# Tuning a nanobody against Cas2

The starting design was a 114-residue nanobody modelled against the CRISPR-associated endoribonuclease Cas2 from an unclassified Quinella.

Target sequence: MRYIICYDIPDDKTRGNIVNYLEGFAWRVQYSVFSCRLDRAQAALVWKDLLAISDATEGNSVLMVPLCKACEKNLQLSAKPLEVEKGFLVV

Starting nanobody: QVQLVESGGGLVQAGGSLRLSCAASGSIFGKGIAGWYRQAPGKQRELVAAISFFGPEEYADSVKGRFTLSRDNAKNTVYLQMNSLKPEDTAVYYCNVLAKDDYWGQGTQVTVSS

Computed backbone of the complex, before any changes:
Amino acid sequence: MRYIICYDIPDDKTRGNIVNYLEGFAWRVQYSVFSCRLDRAQAALVWKDLLAISDATEGNSVLMVPLCKACEKNLQLSAKPLEVEKGFLVV
Amino acid sequence: QVQLVESGGGLVQAGGSLRLSCAASGSIFGKGIAGWYRQAPGKQRELVAAISFFGPEEYADSVKGRFTLSRDNAKNTVYLQMNSLKPEDTAVYYCNVLAKDDYWGQGTQVTVSS
Repeated sequence: MRYIICYDIPDDKTRGNIVNYLEGFAWRVQYSVFSCRLDRAQAALVWKDLLAISDATEGNSVLMVPLCKACEKNLQLSAKPLEVEKGFLVV
Repeated sequence: QVQLVESGGGLVQAGGSLRLSCAASGSIFGKGIAGWYRQAPGKQRELVAAISFFGPEEYADSVKGRFTLSRDNAKNTVYLQMNSLKPEDTAVYYCNVLAKDDYWGQGTQVTVSS
């Protein structure tokens, strides 16, 4: 399933750690927005890792949105994504 | 070119043990999620176990308490220790690493005789 991963993290170090983690397997759509395909077990592990990195007690937030195929086809972006993933958001 | 090589499969009697290894050519294990999947004839590929870089693990309910993942980052290798094996565990076992392009091994056969 496709996931959209968004974060709001004021601290530069913590934000950098989130980016370094996500760049290993996800494509950057916007500065704080990534996209990837994960199965159920991978999504569970990614969520646990994101919680551990972000430390929710610091006013940080991470959002993980599952998209079905139909929802994915209706996704709109007004500009070119920062990283181009083959077959996703092709304009 | 990154390649994943599974090893440690074979024939074992029920109640026995095997240890699967998955070695990567390159540093792909260092920050990713690694996992083992299996496929029996006529069935879909299913999760067996997965491990994150940060330590969290996920196991299929059918293998909990019997199978244990571990990772050796210095050797770029992930292990699956399989204990108390059952005939139902018979399958081809595949290693996977979560990355922008999915990396899969060729598979190793595990056969558990009753």

All structures and binding outcomes here were computed, and none was measured in an assay. Residues are numbered sequentially along each chain, without an antibody numbering scheme.

The nanobody's CDR1 and CDR2 loops lay against the target helix bearing L45, K48 and D49, while CDR3 reached target F25, W27 and E83. In the framework, Y37 hydrogen-bonded to target D39, and L47 rested on target A41. Every substitution below was made in the nanobody, starting from the running best.

## N96E and L98I

In CDR3, N96 hydrogen-bonded to target Q42, and L98 packed against target F25, L38 and Q42. Swapping in N96E and L98I gave a weaker predicted binder. E96 kept the hydrogen bond, but I98 only grazed the target, perhaps because isoleucine branches closer to the backbone.

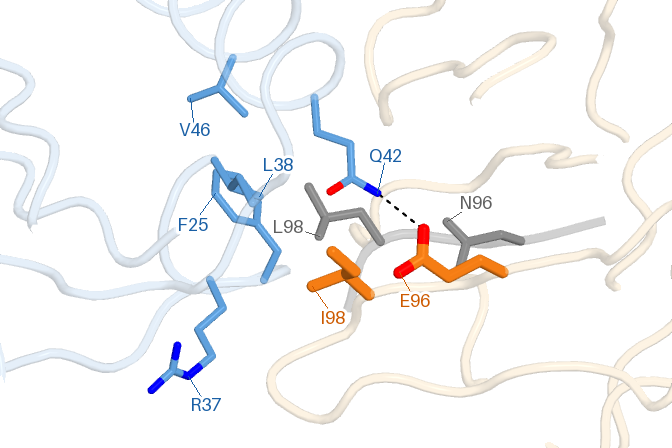
N96E and L98I near target F25, L38 and Q42, with old side chains gray, new ones orange and target residues blue. In every panel, a dashed line is a polar contact in that particular model; the description keeps to bonds found in a majority of the models.

## N96D and L98M

The same residues, flanking target Q42, became aspartate and methionine. In sum, the prediction was a setback. D96 lost the hydrogen bond, and M98 exchanged target L38 for V46 while keeping F25 and Q42. Either change could have been responsible.

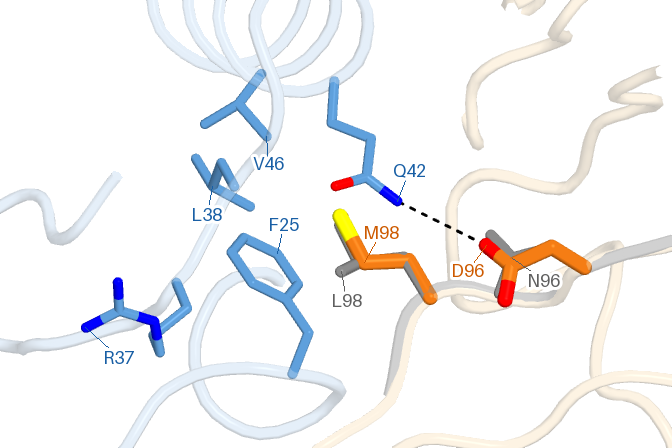
N96D and L98M near target F25, Q42 and V46.

## K31F and L98I

K31 in CDR1 had no steady contact, whereas L98 touched target F25, L38 and Q42. As a result of these substitutions, predicted affinity decreased. F31 reached target N20 and Y21, but I98 lost Q42, again casting suspicion on isoleucine.

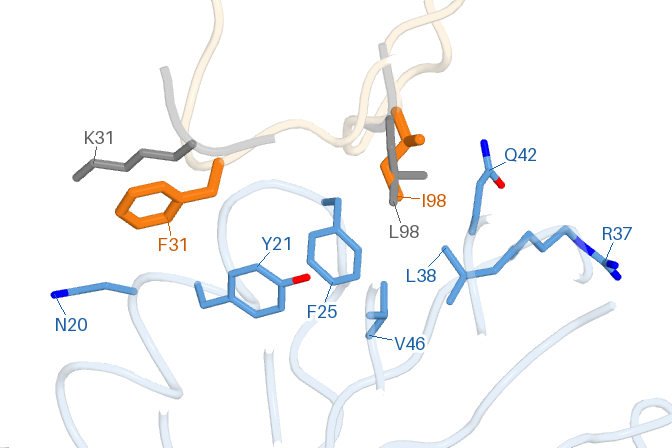
K31F and L98I near target N20, Y21, F25 and L38.

## P56S and E57T

In CDR2, P56 leaned on target K48, and E57 brushed target L45 and K48. This mutant was a predicted improvement and became the running best. S56 hydrogen-bonded to target D49, and the T57 backbone to K48. Nanobody I33 shifted from target L45 and V46 to F25, and K100 gained a backbone bond to F25. Adding a hydroxyl and removing a negative charge near D49 plausibly both helped.

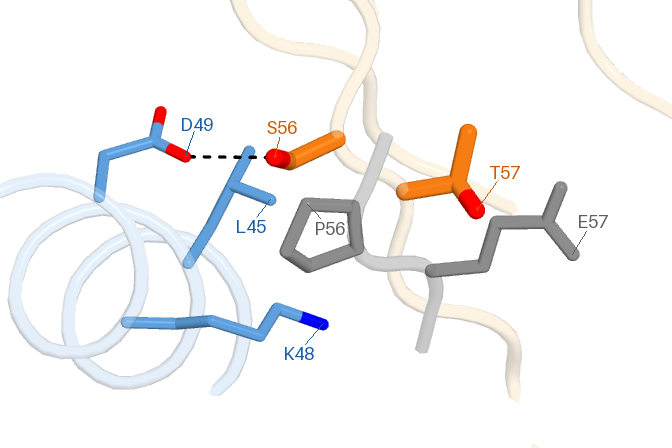
P56S and E57T beside target L45, K48 and D49.

## I51M and L98K

I51 in CDR2 skimmed target L45, and L98 now packed only on target F25. The substitutions made essentially no difference to predicted complex formation and were not kept. M51 stayed peripheral, while K98 lay against target L38 and Q42, which may have compensated for leaving F25.

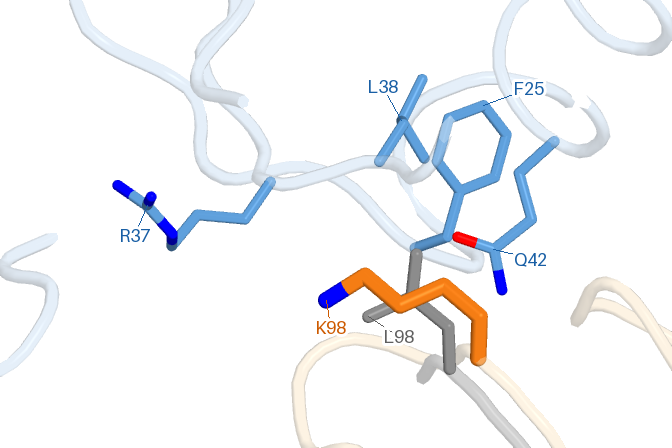
L98K near target F25, L38 and Q42.

## G32F and L98P

G32 in CDR1 grazed target G24, and L98 rested on target F25. The mutant's predicted engagement faded sharply. F32 packed on G24 and P98 on target Q42, while nanobody I33 and F54 lost target F25 and Y21, respectively. Replacing glycine and introducing proline both restrict the backbone, so either may have distorted the fit.

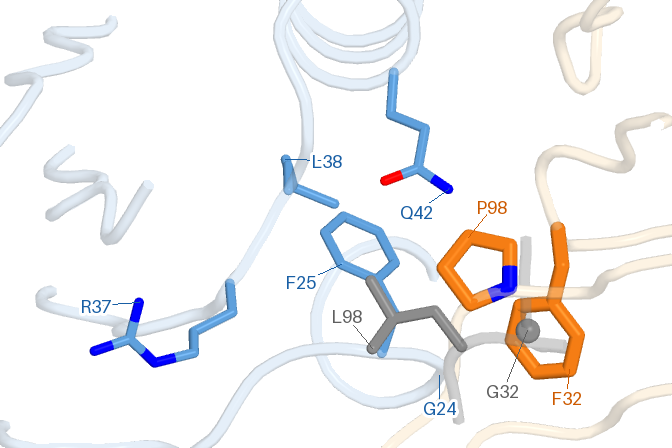
G32F and L98P near target G24, F25 and Q42.

## I33V and A99T

I33 in CDR1 packed on target F25, and A99 in CDR3 brushed target G24 and F25. Swapping in both left an about equally good predicted binder, so the running best stood. V33 moved to target Q42 and L45, while T99 remained marginal. Gains and losses elsewhere apparently balanced.

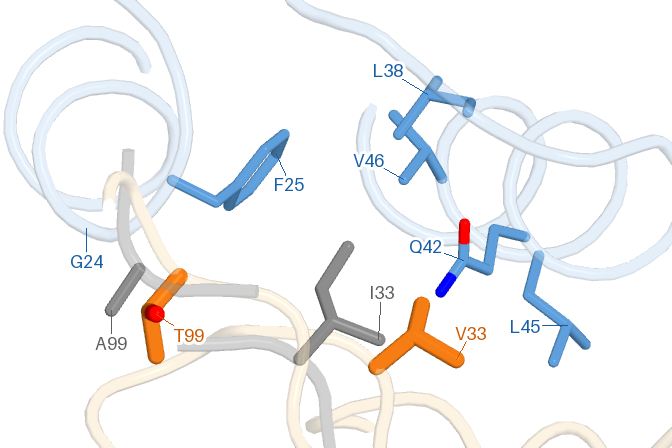
I33V and A99T near target G24, F25, Q42 and L45.

## S56D and T57D

S56 hydrogen-bonded to target D49, and the T57 backbone to target K48. The computed result was a setback. Both bonds disappeared, and although D56 packed on K48, it placed a negative charge close to D49. Repulsion probably contributed.

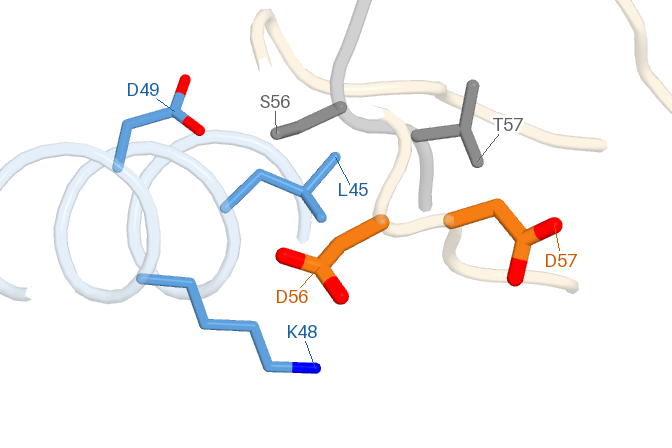
S56D and T57D beside target K48 and D49.

## A99W and D101Y

In CDR3, A99 skimmed target G24 and F25, and D101 skimmed target W27. With aromatics at both positions, predicted affinity decreased. W99 packed on G24, and Y101 on W27 and target K86, whose backbone it hydrogen-bonded. Nanobody K100, however, stopped packing on F25, suggesting that the bulk displaced a more useful contact.

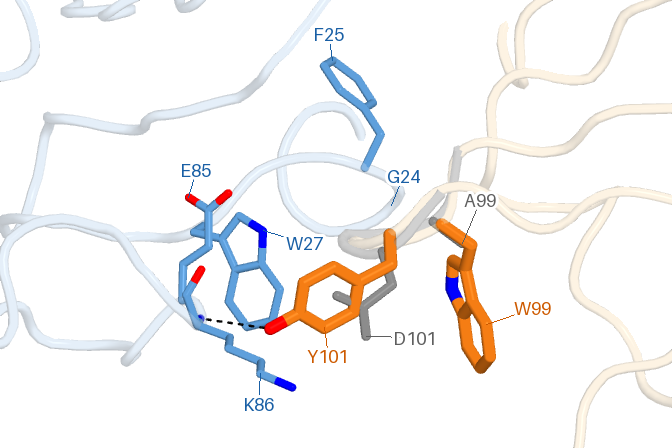
A99W and D101Y near target G24, F25, W27 and K86.

## K31S and E58D

K31 only grazed the target, while E58 in CDR2 packed on target A44 and L45 and formed a salt bridge with K48. This mutant was a predicted regression from the running best. S31 remained marginal, and D58 kept only L45. Aspartate, one methylene shorter, probably could not reach K48.

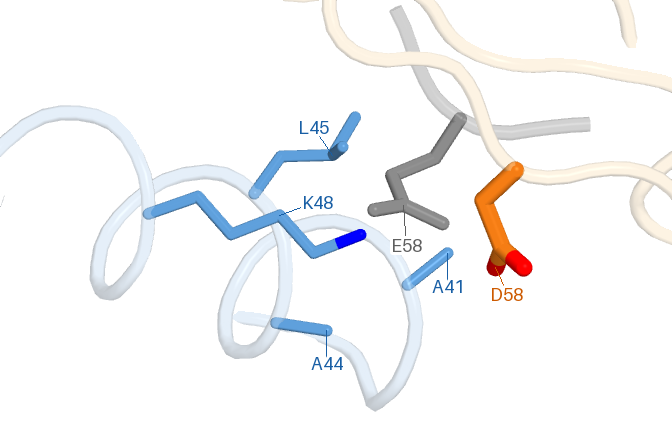
E58D beside target A44, L45 and K48.

## T57M and L98T

T57 bonded to target K48 through its backbone, and L98 touched target F25. The predicted consequence for complex formation was a loss. M57 kept its bond, but T98 left F25 to hydrogen-bond with target Q42. Threonine branches like isoleucine and may have shared its poor fit.

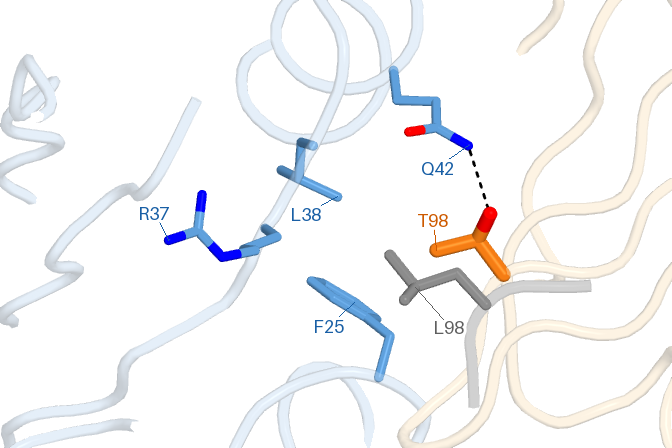
L98T near target F25 and Q42.

## G32I and S52K

G32 brushed target G24, while S52 in CDR2 packed on target L45 and hydrogen-bonded to D49. Predicted engagement fell steeply. I32 packed on G24, and K52 formed a salt bridge with D49, but nanobody S56 lost D49, I33 lost target F25, and F54 lost target Y21. The larger side chains probably crowded the interface.

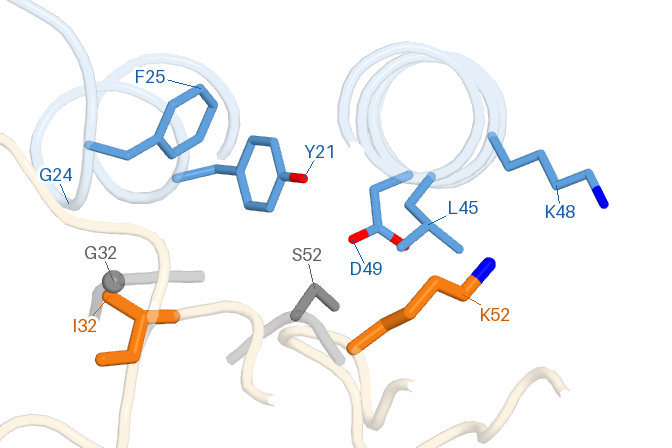
G32I and S52K near target G24, L45 and D49.

## T57E and K100R

T57 held target K48 through its backbone. K100 packed on target F25 and W27, made backbone bonds to both, and paired with target E83. Swapping in T57E and K100R produced a weaker predicted binder. E57 kept its bond, and R100 kept the packing and salt bridge but bonded instead to the backbone of target E23 and A26. These contacts did not clearly explain the decline.

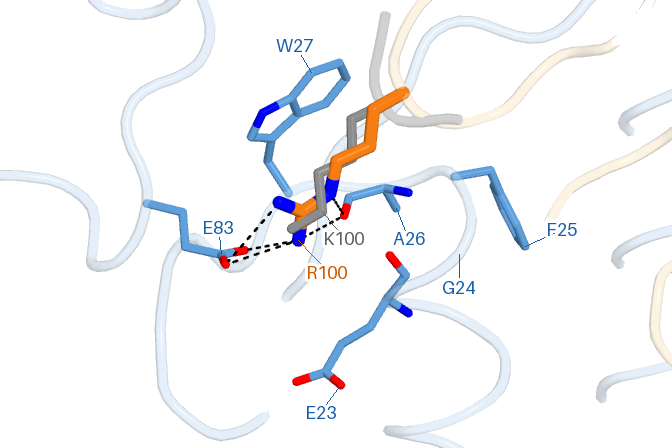
K100R near target E23, F25, A26, W27 and E83.

## F53P and F54Y

In CDR2, F53 had no steady contact, and F54 packed on target Y21 and I53. The prediction was an improvement, making this mutant the running best. P53 settled against target Y21 and F25, while Y54 added target D49 and A52 to its predecessor's contacts. Proline may have shaped the loop so that both rings met the helices.

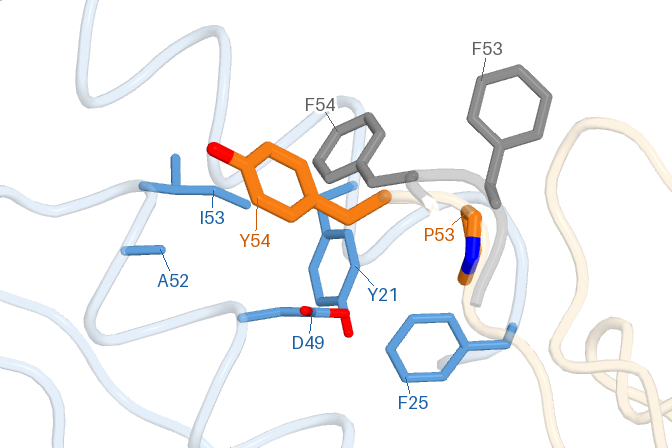
F53P and F54Y against target Y21, F25, D49, A52 and I53.

## Y54L and K100R

Y54 touched target Y21, D49, A52 and I53, while K100 spanned target F25, W27 and E83. After these substitutions, predicted affinity held, and the running best was retained. L54 lost only A52, and R100 preserved the packing and salt bridge. Both seemed tolerable, suggesting that T57E had caused the earlier decline.

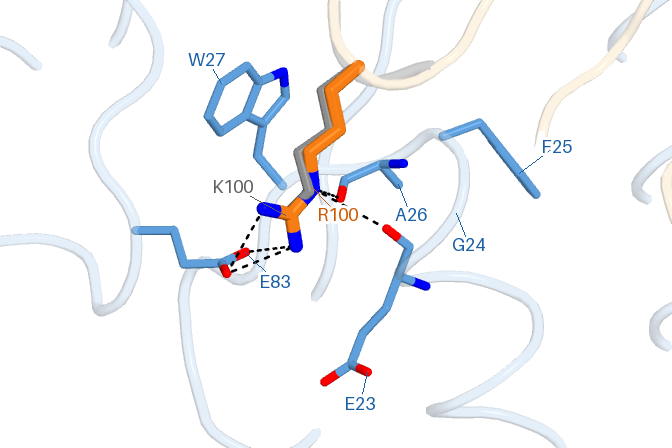
K100R beside target F25, W27 and E83.

## P53K and L98I

P53 packed on target Y21 and F25, and L98 also on F25. The mutant was a predicted regression. K53 kept Y21 and hydrogen-bonded to the backbone of target N20, while I98 moved to target Q42. Both had left F25, probably weakening the hydrophobic packing there.

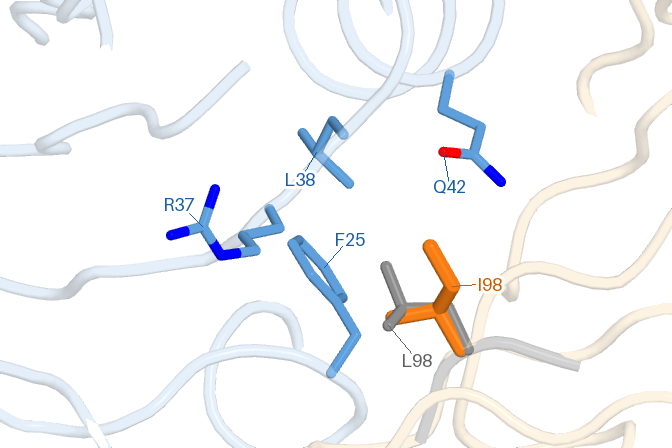
L98I near target F25 and Q42.

## I33V and L98Y

I33 and L98 both rested on target F25. The computed effect on complex formation was a loss. V33 moved to target Q42, while Y98 packed on target F25, C36, R37 and L38 and hydrogen-bonded to the R37 backbone. Since I33V had appeared in a neutral mutant, tyrosine was the likelier cause, though its contacts did not show why.

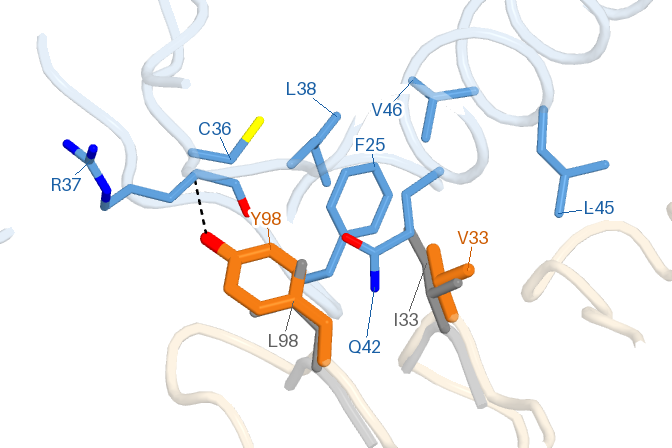
I33V and L98Y near target F25, C36, R37, L38 and Q42.

## P53F and E58W

P53 touched target Y21 and F25, while E58 packed on target L45 and paired with K48. Predicted engagement dropped markedly. F53 made no steady contact, and W58 gave up L45 and the salt bridge for target A41, which nanobody L47 lost. Sacrificing both packing and charge pairing probably explained the large decline.

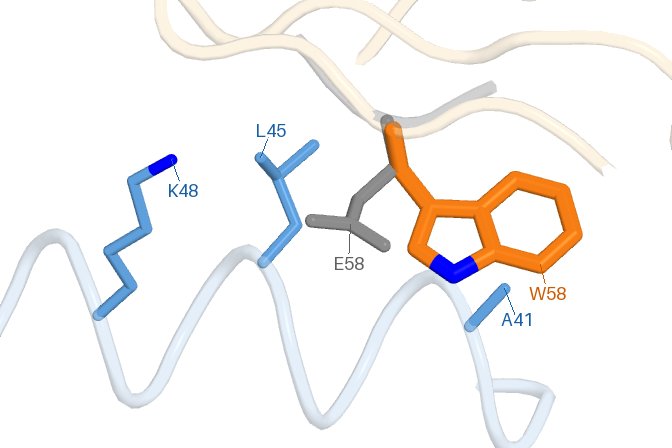
P53F and E58W were combined, and E58W is shown near target A41, L45 and K48.

## What the target wants from a binder

The best design carried F53P, F54Y, P56S and E57T. Its predicted binding was far better than the start's, with a confidently modelled interface.

Final nanobody: QVQLVESGGGLVQAGGSLRLSCAASGSIFGKGIAGWYRQAPGKQRELVAAISPYGSTEYADSVKGRFTLSRDNAKNTVYLQMNSLKPEDTAVYYCNVLAKDDYWGQGTQVTVSS

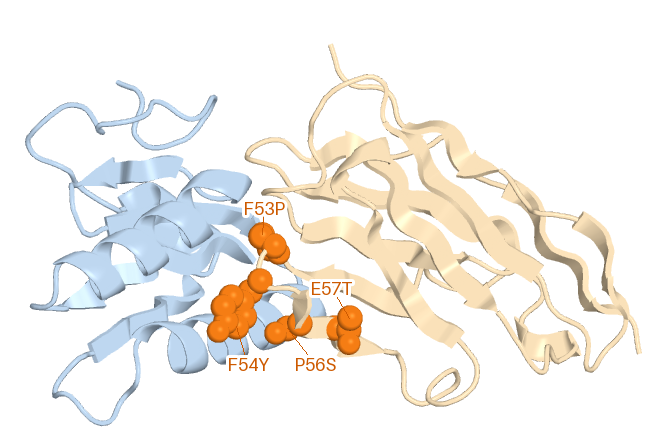
The final complex, with the target pale blue, the nanobody pale orange and side chains that differ from the start as orange spheres.

The predictions favored hydrophobic cover over target Y21, F25 and I53, supplied by nanobody I33, P53, L98 and a tyrosine or leucine at 54. Target D49 suited the small hydroxyl side chains of S52 and S56, while target K48 suited the long acidic E58, alongside a backbone bond from T57. Target W27 and E83 were served by a long basic residue at 100, and framework Y37 and L47 retained their starting partners.

Because substitutions came in pairs, individual blame remained uncertain. Still, the predictions argued against acids at nanobody positions 56 and 57, bulk in place of G32 or S52, and isoleucine, threonine or proline at 98. They favored preserving the existing packing and salt bridges over reaching for extra contacts with large side chains.